A minibinder against a hemerythrin domain-containing protein from Candidatus Rokubacteria

Target sequence: MKATDLLKKQHKEVKSLFKKIEKTENGRARRQLLDEIATALHGHTVIEEEMFYPAVRGLETQKAEEMVLEAFEEHHVVKLVLAELPKVNTEDDRFEAKMTVLSELVEHHADEEEKEMFKLAQKLGKDELESLGEQMQERFEAVRSQSRQAA

Starting binder sequence: QPTAEERARRRRRAARMARFFIEIARRMMNRFARRMKNGGNEEEDARELREDFQIVIQAAAEYMREIAR

In silico complex, binder last:
């Protein structure tokens, strides 16, 4: 699976989790879904920052450099909002507001990557993208296993 | 003192992040507009939008404080 296909699949999965928590009223179930979202976002951002973004930056164009820098900044804002959610009761109106904002941040970030960065990443070539995707999949699973053990 | 290159880089970062937060605001306004079109509760939806904007403003302010260091 190409790196861009893997990331697109993960974007879709996270968007689905946001929709699911929006429709979930039970506080314990909402907390569990938040934990799933946080785990998915953590593994997703780790493989992007450690593996995918450096590969795109390796194209050595001004456009690639600017896109990667912007993506890191957007990750920073996502992390700031995500870090606030464990501190807030799931029944609090502020929880609802923070979840809505988090979903908008993540979905905008994901949409922009698929629109621009993933198209630029095709310049790496099919073989490179598939090799990178396999390594990213392995790393994602390792990060996910670490998150489960820490729980 | 920052160099001309460093100042230009900071301006580009600020411009990129301004665009990012503007797009987030646009998405939130579009969501509100869709709810009104589909028969939403105007007072409740307006209150939710105000709370959402406060969160975005807080995130933007925190981000700006961190990059100022």
């Amino acid at each position: 699976m190409k790196a861009t296909d893997l990331l697109k699949k993960q974007h879709k999965e996270v968007k689905s989790l946001f929709k699911k928590i929006e429709k979930t009223e039970n506080g314990r179930a909402r907390r569990q879904l938040l934990d799933e979202i946080a785990t998915a976002l953590h593994g997703h951002t780790v493989i992007e920052e450690e593996m995918f973004y450096p590969a795109v930056r390796g194209l050595e164009t001004q456009k690639a450099e600017e896109m990667v820098l912007e993506a890191f900044e957007e990750h920073h804002v996502v992390k700031l909002v995500l870090a606030e959610l464990p501190k807030v009761n799931t029944e609090d109106d502020r929880f609802e507001a923070k979840m809505t904002v988090l979903s908008e941040l993540v979905e905008h970030h994901a949409d922009e990557e698929e629109k621009e960065m993933f198209k630029l990443a095709q310049k790496l070539g099919k073989d490179e993208l598939e090799s990178l995707g396999e390594q990213m999949q392995e790393r994602f699973e390792a990060v996910r296993s670490q998150s489960r053990q820490a729980a | 003192q920052p160099t001309a290159e460093e100042r230009a880089r900071r301006r580009r970062r600020a411009a990129r992040m301004a665009r990012f937060f503007i797009e987030i605001a646009r998405r939130m306004m579009n969501r509100f507009a869709r709810r009104m079109k589909n028969g939403g509760n105007e007072e409740e939806d307006a209150r939710e939008l105000r709370e959402d904007f406060q969160i975005v403003i807080q995130a933007a302010a925190e981000y700006m404080r961190e990059i100022a260091r």

The site lay on the target's helices, where nonpolar Val77, Leu80, Val101 and Leu105 sat among His76, His108 and many acidic residues. The 69-residue binder faced it with two helices, the first carrying Phe20, Ile24 and Arg27, the second Ile55, Glu62 and Tyr63. All structures and effects described here came from computation, not from experiment.

Mutant 1. Glu51Gln/Glu62Arg, both in helix 2, was predicted to improve binding greatly over the starting design. Glu51 had sat near the like charge of target Asp93, whereas neutral Gln51 only grazed that residue and Ala97. Arg62 kept the packing against target Leu80 and added a salt bridge to Glu84. Both changes plausibly suited an acidic surface, although their shares could not be separated here. This became the current lead.

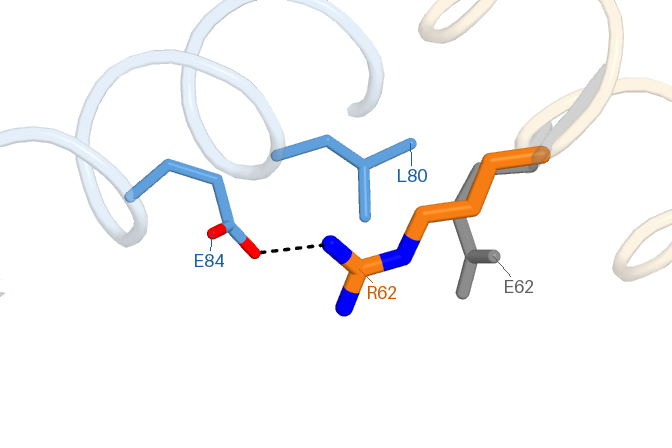
Glu62Arg beside target Leu80 and Glu84, with the old side chain in gray, the new one in orange and target residues in blue. The close-ups each come from a single predicted structure, whose polar contacts are dashed; the text goes by what most predictions agree on, which may be fewer bonds.

Mutant 2. Ala59Gly underperformed the current lead badly in silico, and no reliable binding pose emerged. Ala59 had made only light contact with target Leu80 and Val81. Glycine removes a methyl group and favors helices less than alanine does, so it may have loosened helix 2. Alanine stayed.

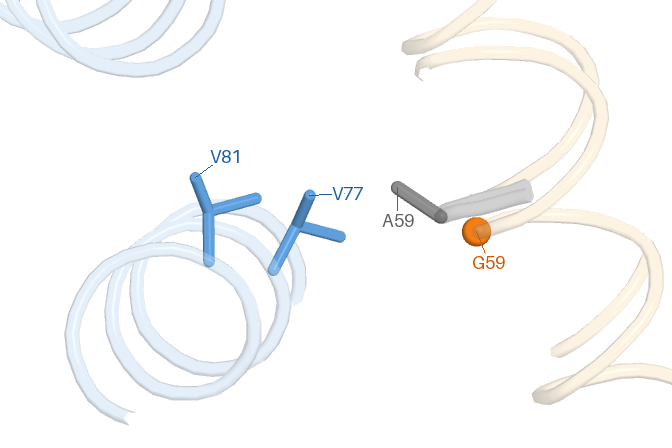
Ala59Gly with target Val77 and Val81.

Mutant 3. With Arg62Ser, predicted affinity was lower than the current lead's. The short serine lost the salt bridge to target Glu84 and scarcely reached Leu80. This suggested that arginine contributed through its length, its charge or both, and it was retained.

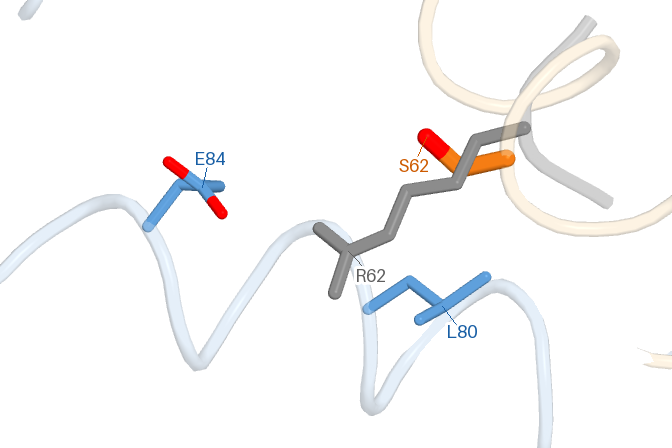
Arg62Ser with target Leu80 and Glu84.

Mutant 4. Gln51Trp was predicted to impair binding severely. Where glutamine had brushed target Asp93 and Ala97, tryptophan packed against Asp93 and Arg94. The added contact did not help, perhaps because a bulky ring was a poor match for this charged edge of the site. The mutation was dropped.

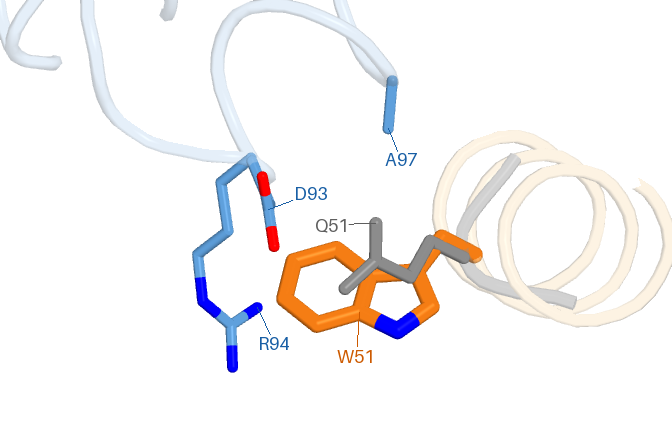
Gln51Trp with target Asp93, Arg94 and Ala97.

Mutant 5. For Ile24Leu, in helix 1, predicted affinity was much lower. Isoleucine had packed against target Glu104, Leu105 and His108, while leucine kept only the first two. New contacts from binder Arg27 and Met28 to target Glu104, and from binder Asp52 to target Val101, did not compensate. Since the two side chains are isomers, shape probably mattered more than size, and Ile24 remained.

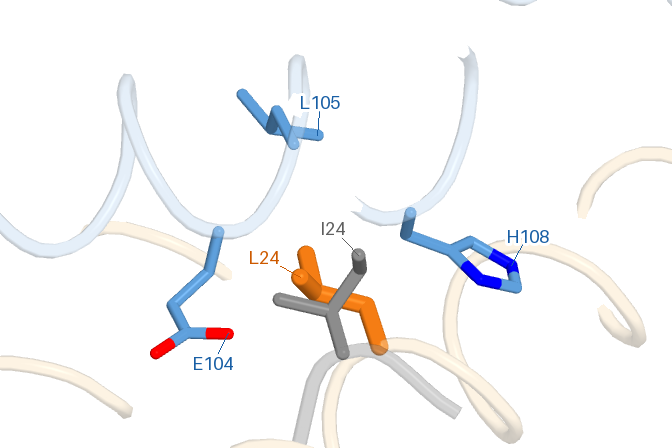
Ile24Leu with target Glu104, Leu105 and His108.

Mutant 6. Ile55Val outperformed the current lead in silico. Valine, one carbon smaller, packed against the same target residues: Ala97, Lys98 and Val101. It may have fitted the space more comfortably, but the contacts did not reveal a cause. Val55 was carried forward.

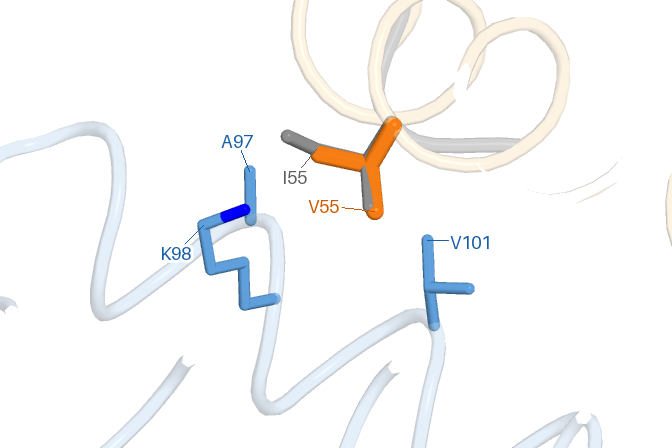
Ile55Val with target Ala97, Lys98 and Val101.

Mutant 7. Phe20His/Glu23Asp was predicted to impair binding sharply, leaving no dependable pose. In the current lead, Phe20 lay against target Glu74, Val77, Leu105 and His108, and Glu23 also leaned on His108. One mutation made the ring more polar and the other shortened the acid, but this pair alone could not show which mattered. Neither was kept.

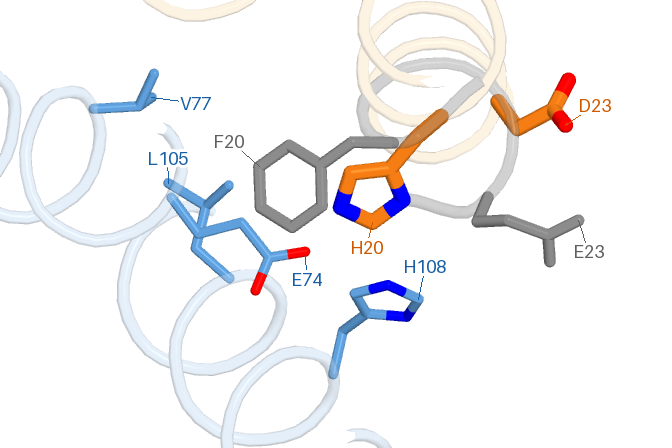
Phe20His/Glu23Asp with target Glu74, Val77, Leu105 and His108.

Mutant 8. Phe20His alone also fell far below the current lead in silico, again without a trustworthy pose. It was therefore enough to account for the preceding result. The smaller, polar imidazole was presumably a poor substitute for a phenyl ring over target Val77 and Leu105, so Phe20 was retained.

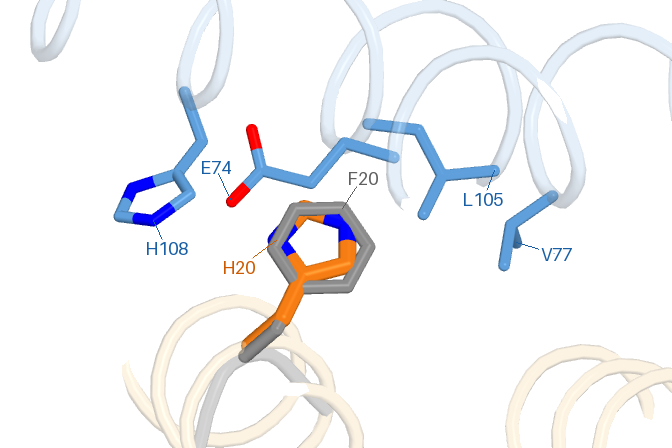
Phe20His, laid onto the earlier design's pose, with target Glu74, Val77, Leu105 and His108.

Mutant 9. Tyr63Phe gave a much lower predicted affinity. Tyrosine had hydrogen-bonded to target Glu73 and packed against Glu73, His76 and Val77. Without the hydroxyl, only the Glu73 packing survived, and the binder shifted. Its Arg9 and Arg13 reached target Gln62 and Glu66, respectively, but its Phe20 left target Val77 and Leu105, and its Met17 left target Glu73. The hydrogen bond appeared to help hold the pose, and tyrosine stayed.

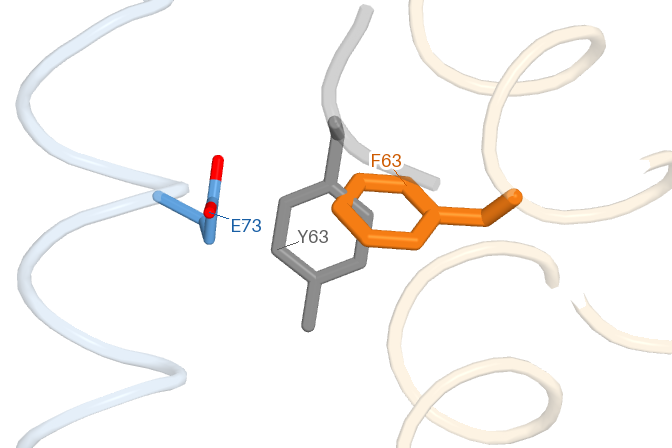
Tyr63Phe with target Glu73, the old binder laid onto the new pose.

Mutant 10. Phe20Leu/Asp52Thr/Arg62Tyr/Tyr63Asn underperformed heavily in silico and could not be placed with confidence. It replaced both rings over target Val77, the arginine paired with target Glu84 and the aspartate against target Thr100. No single mutation could be blamed, and all were discarded.

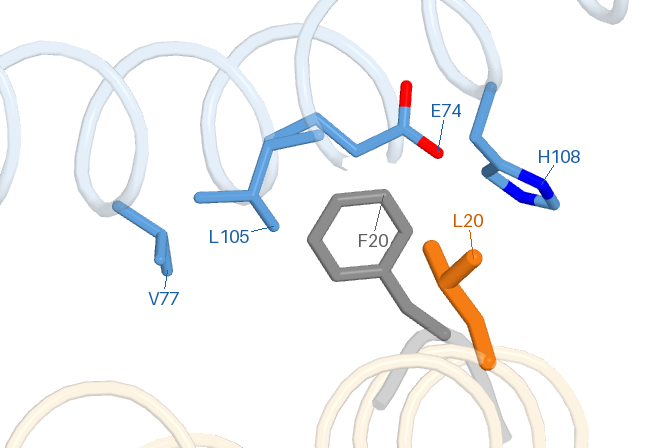
Phe20Leu with target Glu74, Val77, Leu105 and His108.

Mutant 11. Arg13Met, in helix 1, was predicted to improve binding. In the current lead, arginine had packed only against target Glu73, whereas methionine covered Leu69, Glu70 and Glu73. Nearby, binder Arg12 and Arg16 gained salt bridges to target Glu66 and Glu70, respectively. A flexible nonpolar chain seemed to suit the leucine and the glutamates' carbon stems, leaving the charges to its neighbors. This mutant took over as the current lead.

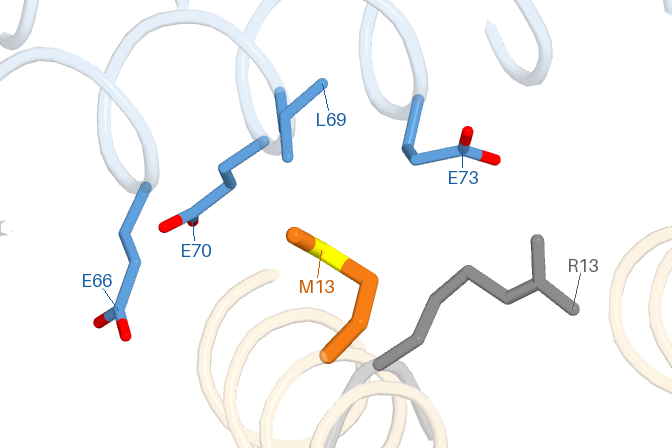
Arg13Met with target Glu66, Leu69, Glu70 and Glu73.

Mutant 12. Predicted affinity was far lower with Ile24Phe. The ring kept target Glu104 and Leu105 and reached Val101 but, like leucine, lost His108. Binder Phe20 also came off target Val77, while binder Met28 and Arg31 gained contacts with target Glu104 and Thr100. Isoleucine's shape again seemed the better fit, and it was kept.

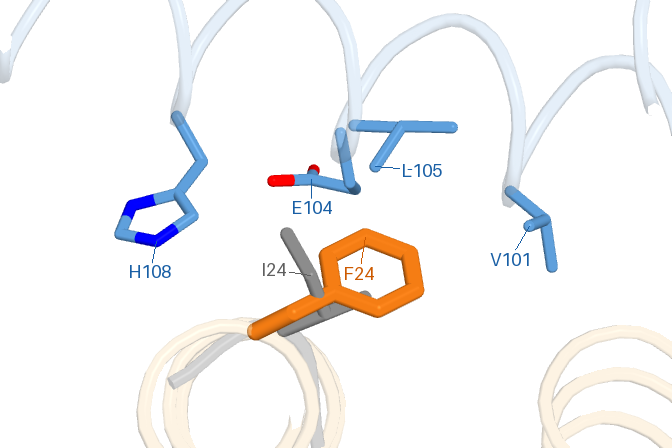
Ile24Phe with target Val101, Glu104, Leu105 and His108.

Mutant 13. Phe20Tyr/Phe21Tyr/Ile24Thr/Arg62His was predicted to impair binding drastically, and no credible pose was found. Three nonpolar side chains that had covered target Val77 or Leu105 each gained a hydroxyl, and the arginine bridging to target Glu84 was removed. Burying polar groups may have been costly, though the effects were not isolated. The current lead stood.

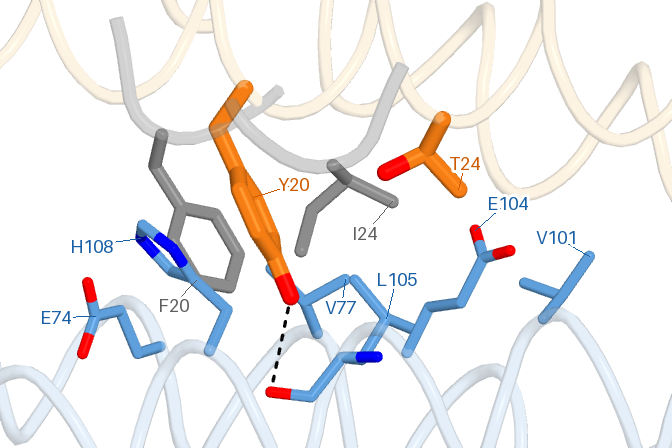
Phe20Tyr and Ile24Thr with target Glu74, Val77, Val101, Glu104, Leu105 and His108.

Mutant 14. Ile24Met/Arg27Glu/Asp52Tyr/Glu66Gln underperformed by a wide margin in silico. Arg27 had formed salt bridges with target Glu104, Glu107 and Asp111, whereas Glu27 brought a like charge near Glu104. Met24 lost target His108. Tyr52 spread from target Thr100 onto Val101 and Glu104, and Gln66 kept the hydrogen bond to target His76 but lost Leu80. The charge reversal was a likely contributor, although it was not tested alone. The set was rejected.

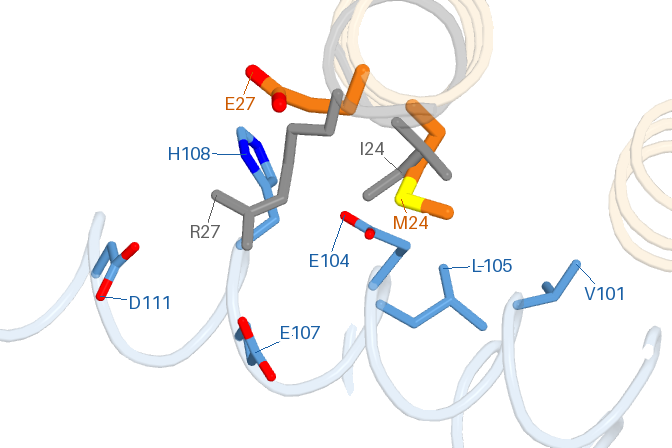
Ile24Met and Arg27Glu with target Val101, Glu104, Leu105, Glu107, His108 and Asp111.

Mutant 15. Arg31Phe/Asp52Asn/Arg62Asn/Glu66Ala had a far lower predicted affinity. Phe31 and Asn62 gave up the salt bridges to target Glu22 and Glu84, and Ala66 lost the hydrogen bond to target His76. Asn52 kept target Thr100 and added Ala97. The combined loss of polar links probably outweighed that gain, and none of the mutations advanced.

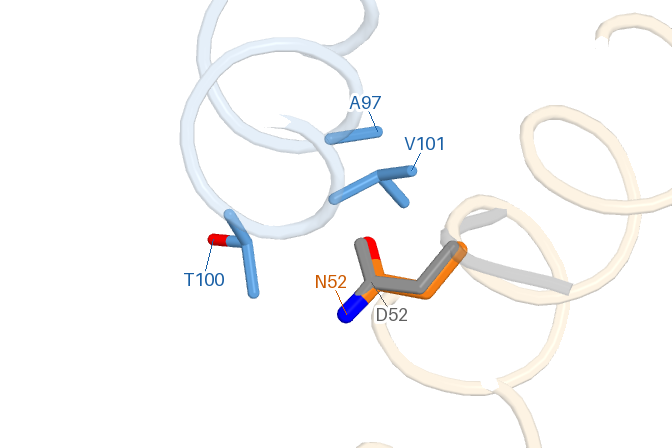
Asp52Asn with target Ala97, Thr100 and Val101.

Mutant 16. Glu23Phe was predicted to impair binding strongly, even though both side chains packed against target His108. Binder Arg31 switched its salt bridge from target Glu22 to Glu104, and binder Glu66 lost target Leu80. These changes did not clearly explain so large an effect. Glu23 remained.

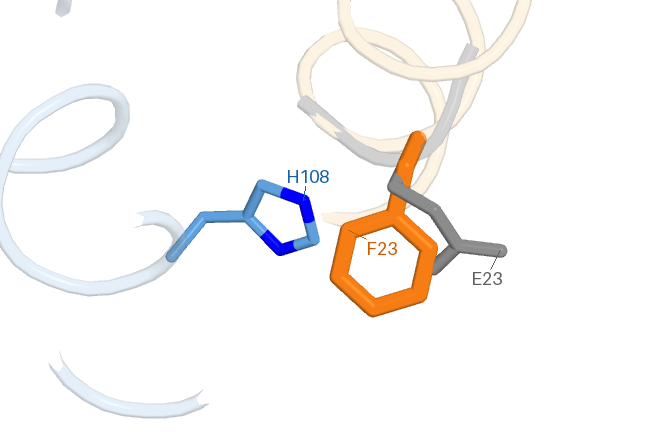
Glu23Phe with target His108.

Mutant 17. Tyr63His left predicted affinity about unchanged. Histidine preserved the hydrogen bond to target Glu73 and the packing on Glu73, His76 and Val77, and added a hydrogen bond to His76. Binder Phe20 lost target Val77, and binder Glu66 lost target Leu80. Set beside Tyr63Phe, this suggested that the position needed a ring able to donate a hydrogen bond. The current lead kept its tyrosine.

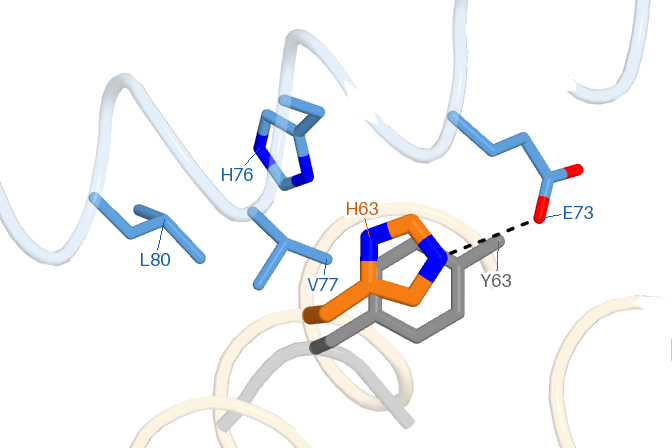
Tyr63His with target Glu73, His76, Val77 and Leu80.

Mutant 18. Arg12Lys/Met28Leu/Glu48Lys/Ile67Leu outperformed the current lead in silico. Lys12 maintained the salt bridge to target Glu66, and Lys48 hydrogen-bonded to target Thr100, where glutamate had made no stable contact. Leu28 touched the target only lightly, as methionine had, and Leu67 lost a faint contact with target Glu73. Binder Arg31 gained packing on target Thr100 and a salt bridge to Glu104, while binder Glu66 lost target Leu80. The added positive charge may have helped, but no mutation was isolated. All four were adopted.

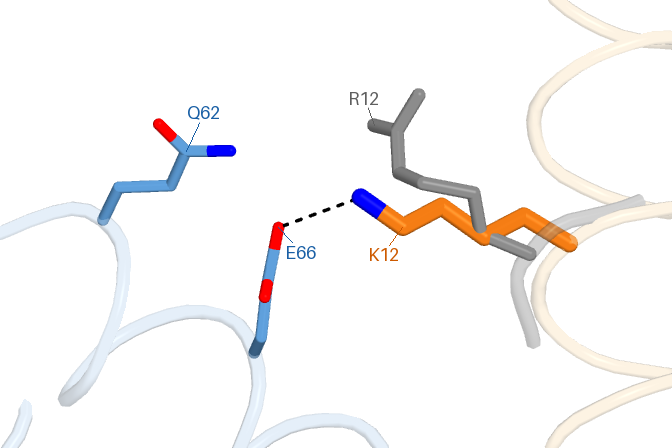
Arg12Lys with target Gln62 and Glu66.

Mutant 18 was the best design overall, with a confidently modelled interface and a predicted affinity far above that of the start. It carried Arg12Lys/Arg13Met/Met28Leu/Glu48Lys/Glu51Gln/Ile55Val/Glu62Arg/Ile67Leu.

Final binder sequence: QPTAEERARRRKMAARMARFFIEIARRLMNRFARRMKNGGNEEEDARKLRQDFQVVIQAAARYMRELAR

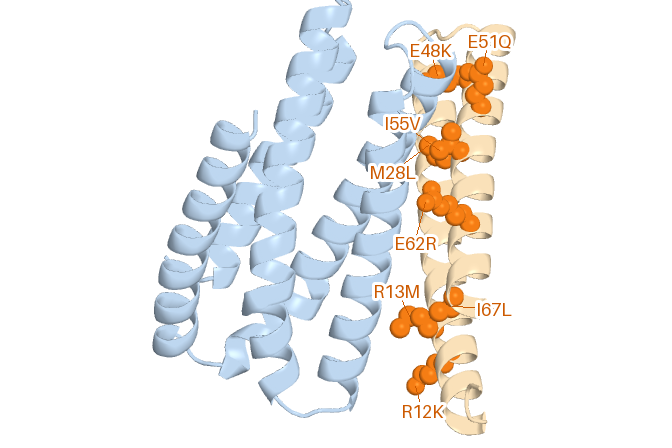
The final complex, with the target in pale blue, the binder in pale orange and side chains that differ from the start as orange spheres.

The predictions favored a closely fitted nonpolar center on the binder: Phe20 over target Val77 and Leu105, Ile24 reaching target Leu105 and His108, Val55 against target Ala97 and Val101, and Met13 beside target Leu69. Binder position 63 did best with a ring that hydrogen-bonded to target Glu73, either tyrosine or histidine. Around this center, the preferred design met the target's acids with long basic side chains: Lys12 and Arg16 at Glu66 and Glu70, Arg27 at Glu104, Glu107 and Asp111, Arg31 at Glu22 and Glu104, and Arg62 at Glu84. On the binder, the predictions argued against histidine at 20, reshaping Ile24, bulky rings at 23 or 51, glycine at 59, a short side chain at 62 and phenylalanine at 63. Less directly, they also disfavored acids facing the target's own.